Scientist: What surface does this nanobody cover on bacterial acyl carrier protein?

The target: MMSLEQVFANALGIELATVNDALAYNSIPQWDSVAHMGLIAQLEDAYGMLLDTDDIIDMSSVGKAREILAKYDVVL

The starting binder: QVQLVESGGGLVQAGGSLRLSCAASESISSFVAIGWFRQAPGPEREFVATIDGLIDRTYYRNSVKGRFTISRDNAKNTVYLQMNNMKPEDTAVYYCAAGHDVLRMFRGEADYWGQGTQVTVSS

Folding the sequences together gives this model.
């Protein structure tokens, strides 16, 4: 499946090389609150699962996304 | 100025159903996020359901998933909350709310709020 980094790059419209675990919500203008919800939808579509609202709120970085997705048995 | 007016609140027995309506003074398609909050006696207002108009998806508080359905009718500038299998813990003042992003609404922030409509579920 598509790598987590590629999903982020596609959803936020940024270069793959700029995506790492430290990349955070609101740390770049492309990852704002509106873009966040589009990102969530793309993650759900890419990995075939639905995130709980609490997990959507808590997904504050790429690294955190990796931890959250592990809860749903998504193998990255 | 945007006005949101709720209606359809009232008294219902546990297990019953109610449908709330929220009429907007402007086209609801101009909002990115529109949805419902509720406040029981106490300080905390809680998210119930929202529609994200950019990606056309709906989101629900976990405790209402499968029981409540949010929908909209753009031609009537109206958003609905169908509440089925209601429980005493659903008792609250329900508020229609609108804003420009759903994530902020999950955190209790919205640009526009209705006056609220009381919903009471008797056991």
């Amino acid at each position: 499946m598509m790598s987590l980094e590629q999903v982020f790059a596609n959803a936020l419209g940024i270069e793959l090389a700029t995506v790492n675990d430290a990349l955070a919500y609101n740390s770049i203008p492309q990852w704002d609150s509106v873009a966040h919800m589009g990102l969530i939808a793309q993650l759900e579509d890419a990995y075939g699962m639905l995130l709980d609202t609490d997990d959507i709120i808590d997904m504050s970085s790429v690294g955190k996304a990796r931890e959250i997705l592990a809860k749903y048995d998504v193998v990255l | 100025q945007v006005q949101l007016v709720e209606s359809g609140g009232g008294l219902v027995q546990a297990g019953g159903s109610l449908r709330l309506s929220c009429a907007a003074s402007e086209s609801i398609s101009s909002f990115v996020a529109i949805g419902w909050f509720r406040q029981a006696p106490g300080p905390e207002r809680e998210f119930v359901a929202t529609i994200d108009g950019l990606i056309d998806r709906t989101y629900y508080r976990n405790s209402v998933k499968g029981r409540f359905t949010i929908s909209r009718d753009n031609a009537k500038n109206t958003v609905y909350l169908q509440m089925n299998n209601m429980k005493p813990e659903d008792t609250a003042v329900y508020y229609c709310a609108a804003g420009h992003d759903v994530l902020r609404m999950f955190r209790g922030e919205a640009d526009y709020w209705g006056q609220g409509t009381q919903v009471t579920v008797s056991s």

Colleague: A mostly helical patch, where the target's hydrophobic M37, I56 and I57 lie alongside polar Y25, S33, H36 and T53 and acidic E44 and D52. Numbering is sequential along each chain, not an antibody scheme. Every structure and outcome here is computed, and none is measured.

Scientist: How does the binder fare with D to G at position 56, H to N at 100 and R to K at 104?

Colleague: D56 in CDR2 and R104 in CDR3 lack steady contacts, while H100 grazes target V34. Predicted affinity decreases. N100 grazes target S33, but binder R57 loses its salt bridge to target D45 and binder L103 leaves S33, suggesting an indirect effect.

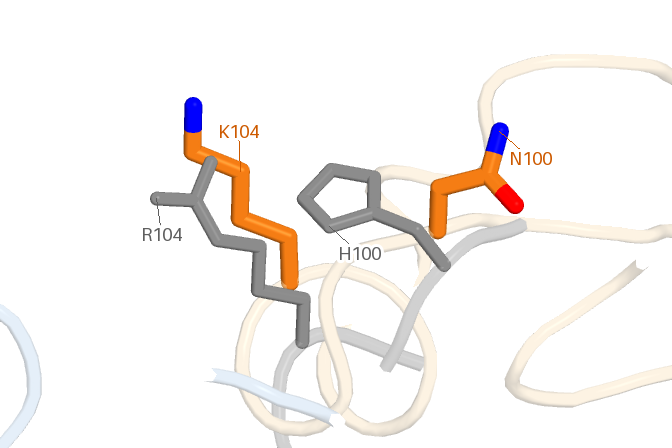
H to N at 100 and R to K at 104, with old side chains gray, new ones orange and target residues, whenever drawn, blue. Throughout, dashed lines are the polar contacts of just the one model drawn; the text counts only contacts that most of the models share.

Scientist: And I to W at position 55?

Colleague: This CDR2 isoleucine brushes target M37, G38 and A41. The mutant is predicted to bind worse. Tryptophan finds no steady contact, perhaps being too bulky, and the bridge to target D45 goes.

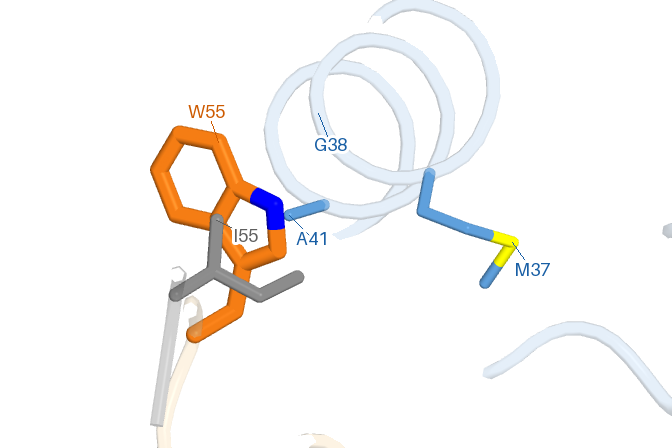
I to W at 55, with target M37, G38 and A41.

Scientist: What about R to S at position 104 with F to W at 106?

Colleague: R104 has no steady partner, while F106, also in CDR3, rests on target M37, T53, I56 and I57. The calculation disfavors the pair. W106 keeps those partners and S104 grazes target S33. Binder R57 loses target A41 and D45, which may outweigh gains elsewhere.

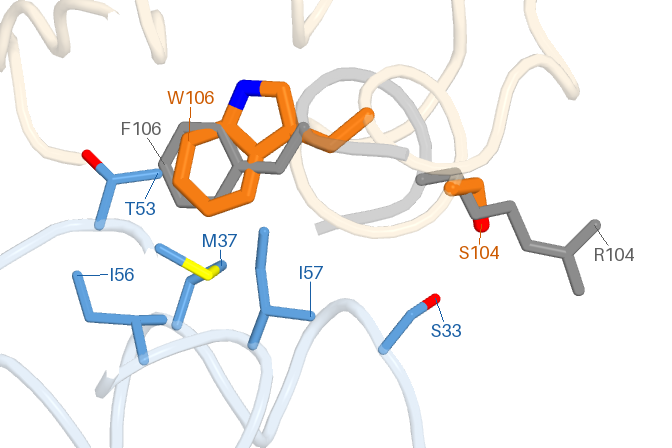
F to W at 106 and R to S at 104, with target S33, M37, T53, I56 and I57.

Scientist: D to I at position 52, D to V at 101 and L to Y at 103?

Colleague: Binder D52 in CDR2 skims target M37. In CDR3, D101 hydrogen-bonds to target S33, and L103 nestles against target Y25, S33, H36, M37 and I57. This mutant comes out far behind in the prediction, with no reliable placement. Tyrosine may crowd leucine's site, and valine cannot make the side-chain hydrogen bond.

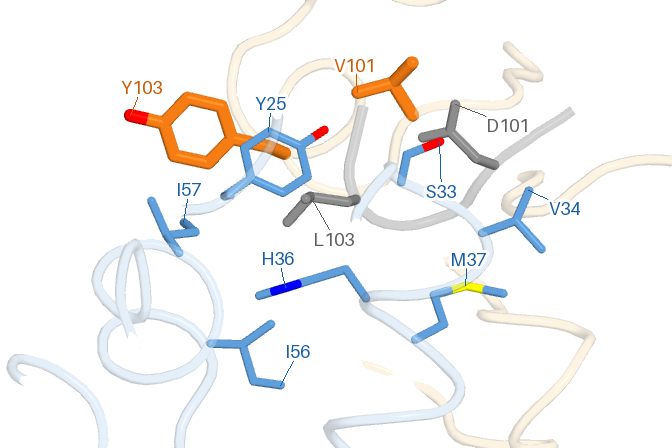
L to Y at 103 and D to V at 101, near target Y25, S33, H36 and M37.

Scientist: R to Y at position 104 alone?

Colleague: The arginine makes no lasting contact. Predicted affinity is essentially unchanged. Tyrosine lies against target S33 without evident benefit, and the starting sequence remains the working design.

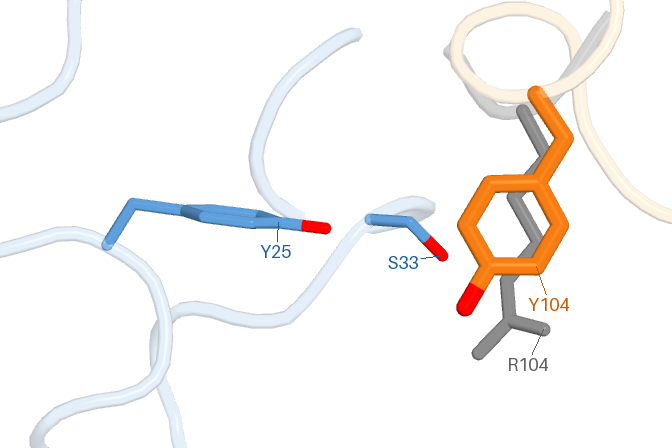
R to Y at 104, with target Y25 and S33.

Scientist: How about D to I at position 52, Y to R at 59 and F to Y at 106?

Colleague: Binder D52 skims target M37, Y59 in CDR2 leans on target M37 and I56, and F106 covers the hydrophobic patch. The combination is predicted to diminish binding. I52 meets target M37, R59 trades M37 for a salt bridge to target E44, and Y106 keeps phenylalanine's partners. Binder L103 loses target S33, but the contacts offer no clear explanation.

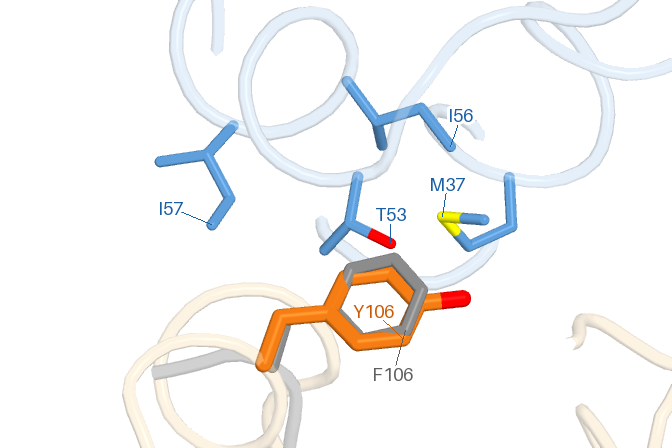
F to Y at 106, with target M37, T53, I56 and I57.

Scientist: L to N at position 103, R to Y at 104 and F to G at 106?

Colleague: L103 and F106 both reach target M37 and I57, while R104 has no steady hold. Predicted affinity decreases sharply. No trustworthy arrangement emerges, probably because asparagine and glycine remove so much hydrophobic surface.

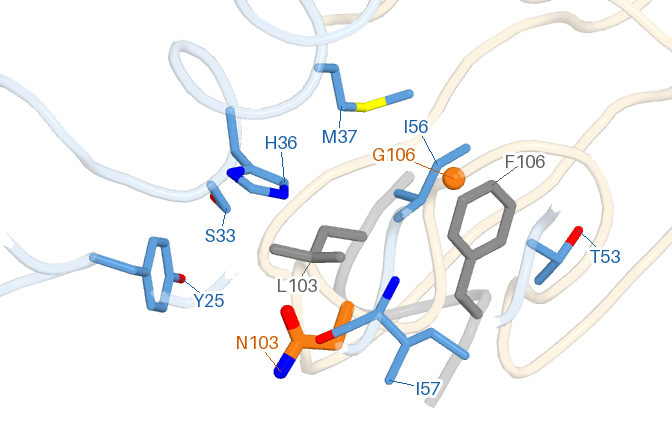
L to N at 103 and F to G at 106, near target Y25, H36, M37 and I57.

Scientist: R to M at position 57 with L to H at 103?

Colleague: R57 in CDR2 touches target A41 and forms salt bridges with target E44 and D45. L103 sits by target H36 and M37. The calculation strongly disfavors this mutant and cannot place it with confidence. The lost charge, the polar ring at 103, or both could be responsible.

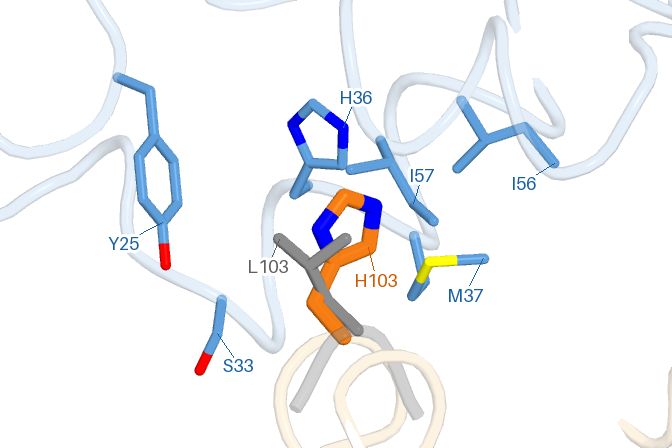
L to H at 103, overlaid on the earlier pose near target Y25, S33, H36 and M37.

Scientist: L to F at position 54, I to P at 55 and F to I at 106?

Colleague: In CDR2, L54 grazes target V34 and I55 brushes target M37, G38 and A41. F106 covers the hydrophobic patch. Predicted affinity increases, and this becomes the working design. F54 and P55 make no steady contact, while I106 keeps target T53, I56 and I57 but leaves M37.

Binder R57 exchanges target A41 and D45 for a hydrogen bond to the target's L51 backbone. Binder N62 hydrogen-bonds to target D54, and binder R107 takes over target I57 from L103. The loops may settle more comfortably, though no single mutation can be credited.

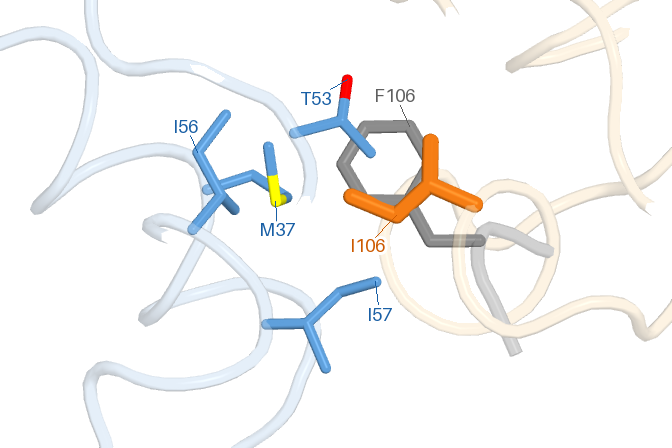
F to I at 106, with target M37, T53, I56 and I57.

Scientist: From there, Y to D at position 59, D to L at 101 and L to V at 103?

Colleague: Y59 leans on target M37 and I56, D101 bonds to target S33, and L103 touches target Y25, S33, H36 and M37. The mutant is predicted to bind far worse. Its placement is uncertain, plausibly because it gives up both hydrophobic packing and a hydrogen bond.

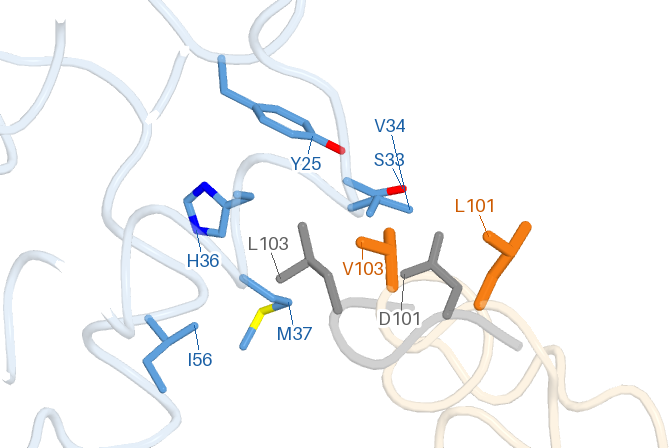
L to V at 103 and D to L at 101, overlaid on the earlier pose near target Y25, S33, H36 and M37.

Scientist: I to L at position 106 with A to P at 110?

Colleague: I106 touches target T53, I56 and I57, whereas A110 in CDR3 has no steady partner. The pair comes out ahead in the prediction and joins the working design. L106 keeps T53 and I57, binder framework residue F47 reaches T53, and the bond to target D54 goes. Leucine may fit better, or P110, itself without steady contact, may stiffen the loop.

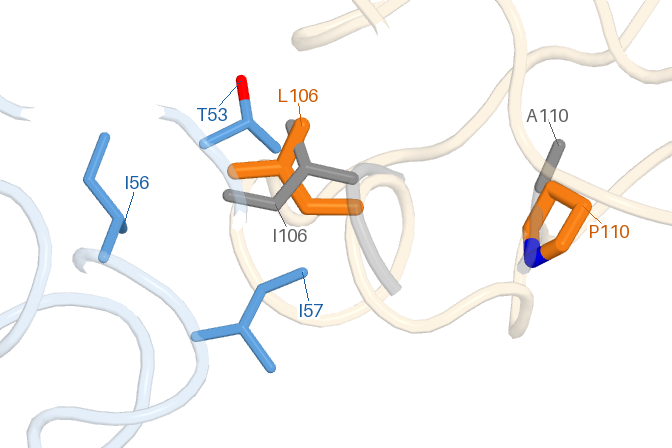
I to L at 106 and A to P at 110, with target T53, I56 and I57.

Scientist: What does L to D at position 106 do?

Colleague: The leucine rests on target T53 and I57. Predicted affinity decreases steeply, and no dependable pose remains. Burying a charge against this largely hydrophobic spot is probably costly.

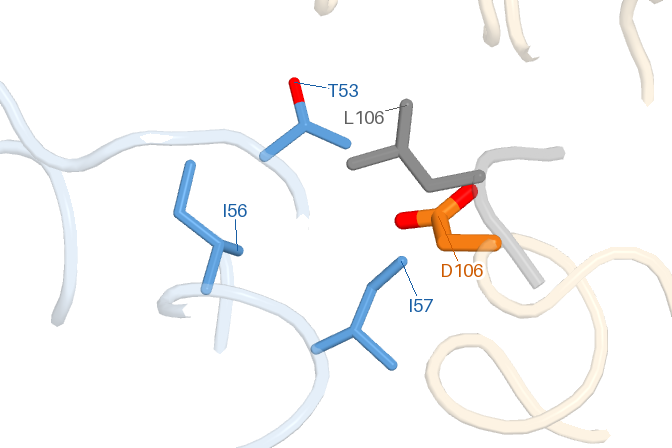
L to D at 106, with target T53, I56 and I57.

Scientist: F to V at position 54 with L to F at 106?

Colleague: F54 lacks a steady contact, and L106 sits on target T53 and I57. The calculation heavily disfavors the pair. V54 grazes target V34 and F106 adds target M37 and I56. Yet binder R57 and Y60 lose their hydrogen bonds to target L51 and T53, and binder K65 loses its salt bridge to target D52. In this background the ring may shift the binder, though position 54 could contribute.

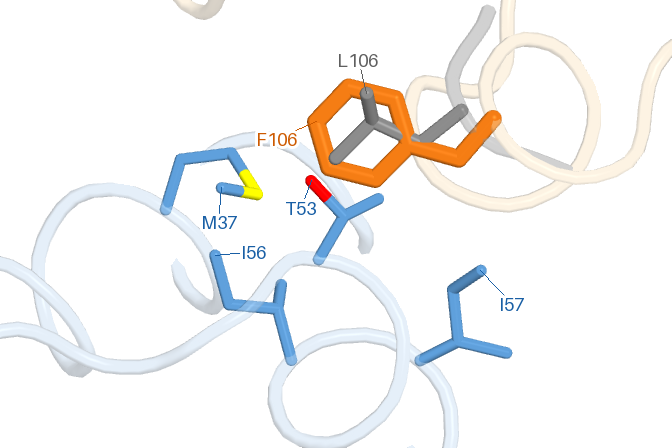
L to F at 106, with target M37, T53, I56 and I57.

Scientist: Y to F at position 59, D to G at 101 and L to D at 103?

Colleague: Y59 touches target M37 and I56, D101 bonds to target S33, and L103 lies by target Y25 and H36. This mutant falls far behind in the prediction. F59 keeps its partners, G101 has none, and binder F47 leaves target T53. D103 hydrogen-bonds to target Y25 and S33, which likely does not repay burying its charge.

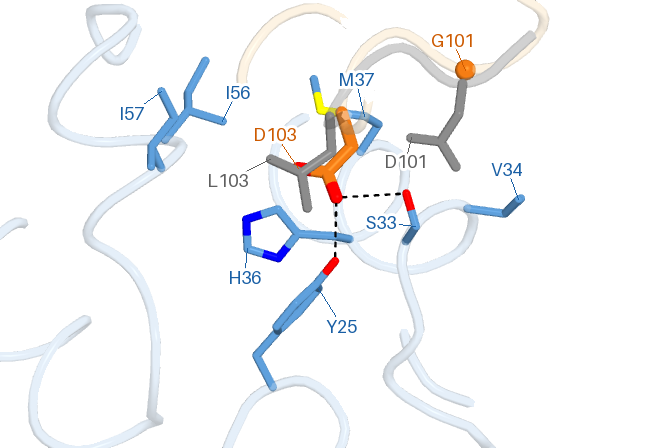
L to D at 103 and D to G at 101, near target Y25, S33, H36 and M37.

Scientist: D to Y at position 101 with R to W at 107?

Colleague: D101 bonds to target S33, and R107 in CDR3 lies against target I57 and hydrogen-bonds to its backbone. The mutations are predicted to diminish binding greatly. Y101 meets target V34, W107 meets target Y25 and I57, and binder F47 leaves target T53. Aromatic packing seems a poor substitute for those hydrogen bonds.

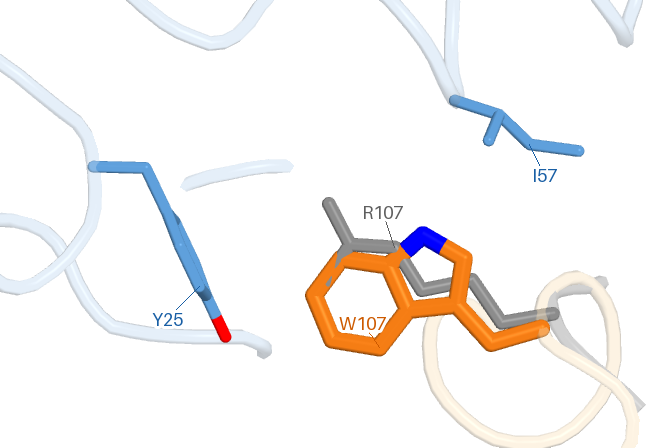
R to W at 107, with target Y25 and I57.

Scientist: And R to Y at position 104 in the present working design?

Colleague: R104 still has no steady contact. The mutation is predicted to boost binding and is kept. Tyrosine again lies against target S33, so that contact alone cannot explain why it was neutral earlier. The intervening mutations may position the loop more suitably.

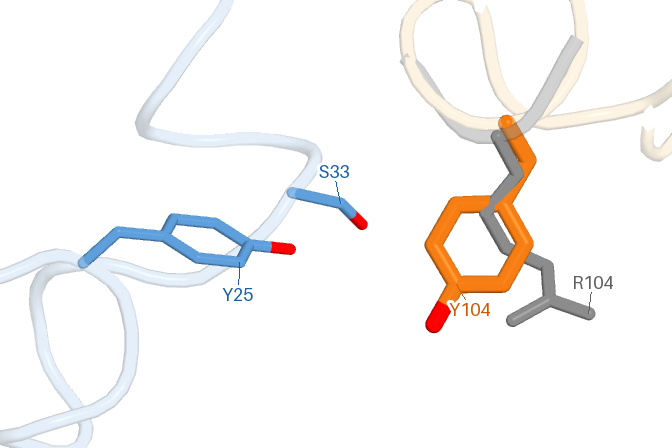
R to Y at 104, beside target Y25 and S33.

Scientist: Which design comes out best overall?

Colleague: That one, which is predicted to bind far better than the start and has a confidently modelled interface. It carries L to F at position 54, I to P at 55, R to Y at 104, F to L at 106 and A to P at 110.

Its sequence: QVQLVESGGGLVQAGGSLRLSCAASESISSFVAIGWFRQAPGPEREFVATIDGFPDRTYYRNSVKGRFTISRDNAKNTVYLQMNNMKPEDTAVYYCAAGHDVLYMLRGEPDYWGQGTQVTVSS

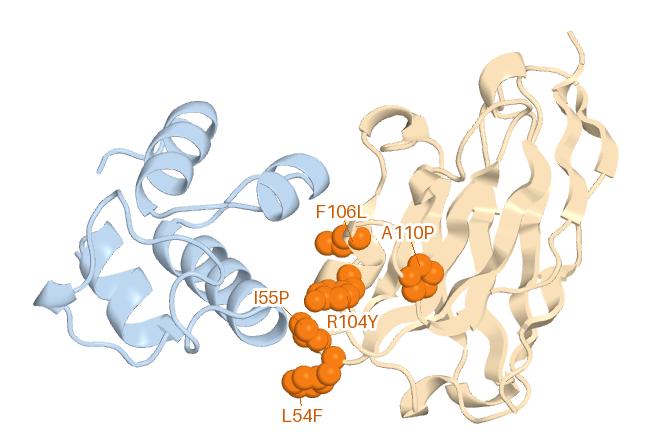
The final complex, with the target pale blue, the binder pale orange and side chains that differ from the start as orange spheres.

Scientist: So what does this target want from a binder?

Colleague: The predictions favor moderately sized hydrophobic side chains in CDR3: leucine at 103 against target Y25, H36 and M37, and leucine at 106 against target T53 and I57. Binder Y59 and V102 also cover M37, and R107 rests on I57. Tyrosine at 104 is favored only in the later background, while F54, P55 and P110 have no isolated evidence.

The favored designs also keep polar links: binder D101 to target S33, binder R57 to target E44 and the L51 backbone, the binder's Y60 backbone to target T53, and binder K65 to target D52.

The calculation argues against aspartate at 106, and against gaining aromatic packing at the expense of polar links. Every mutant replacing binder D101 or L103 is predicted to bind far worse, so both look worth keeping, although neither is ever changed alone.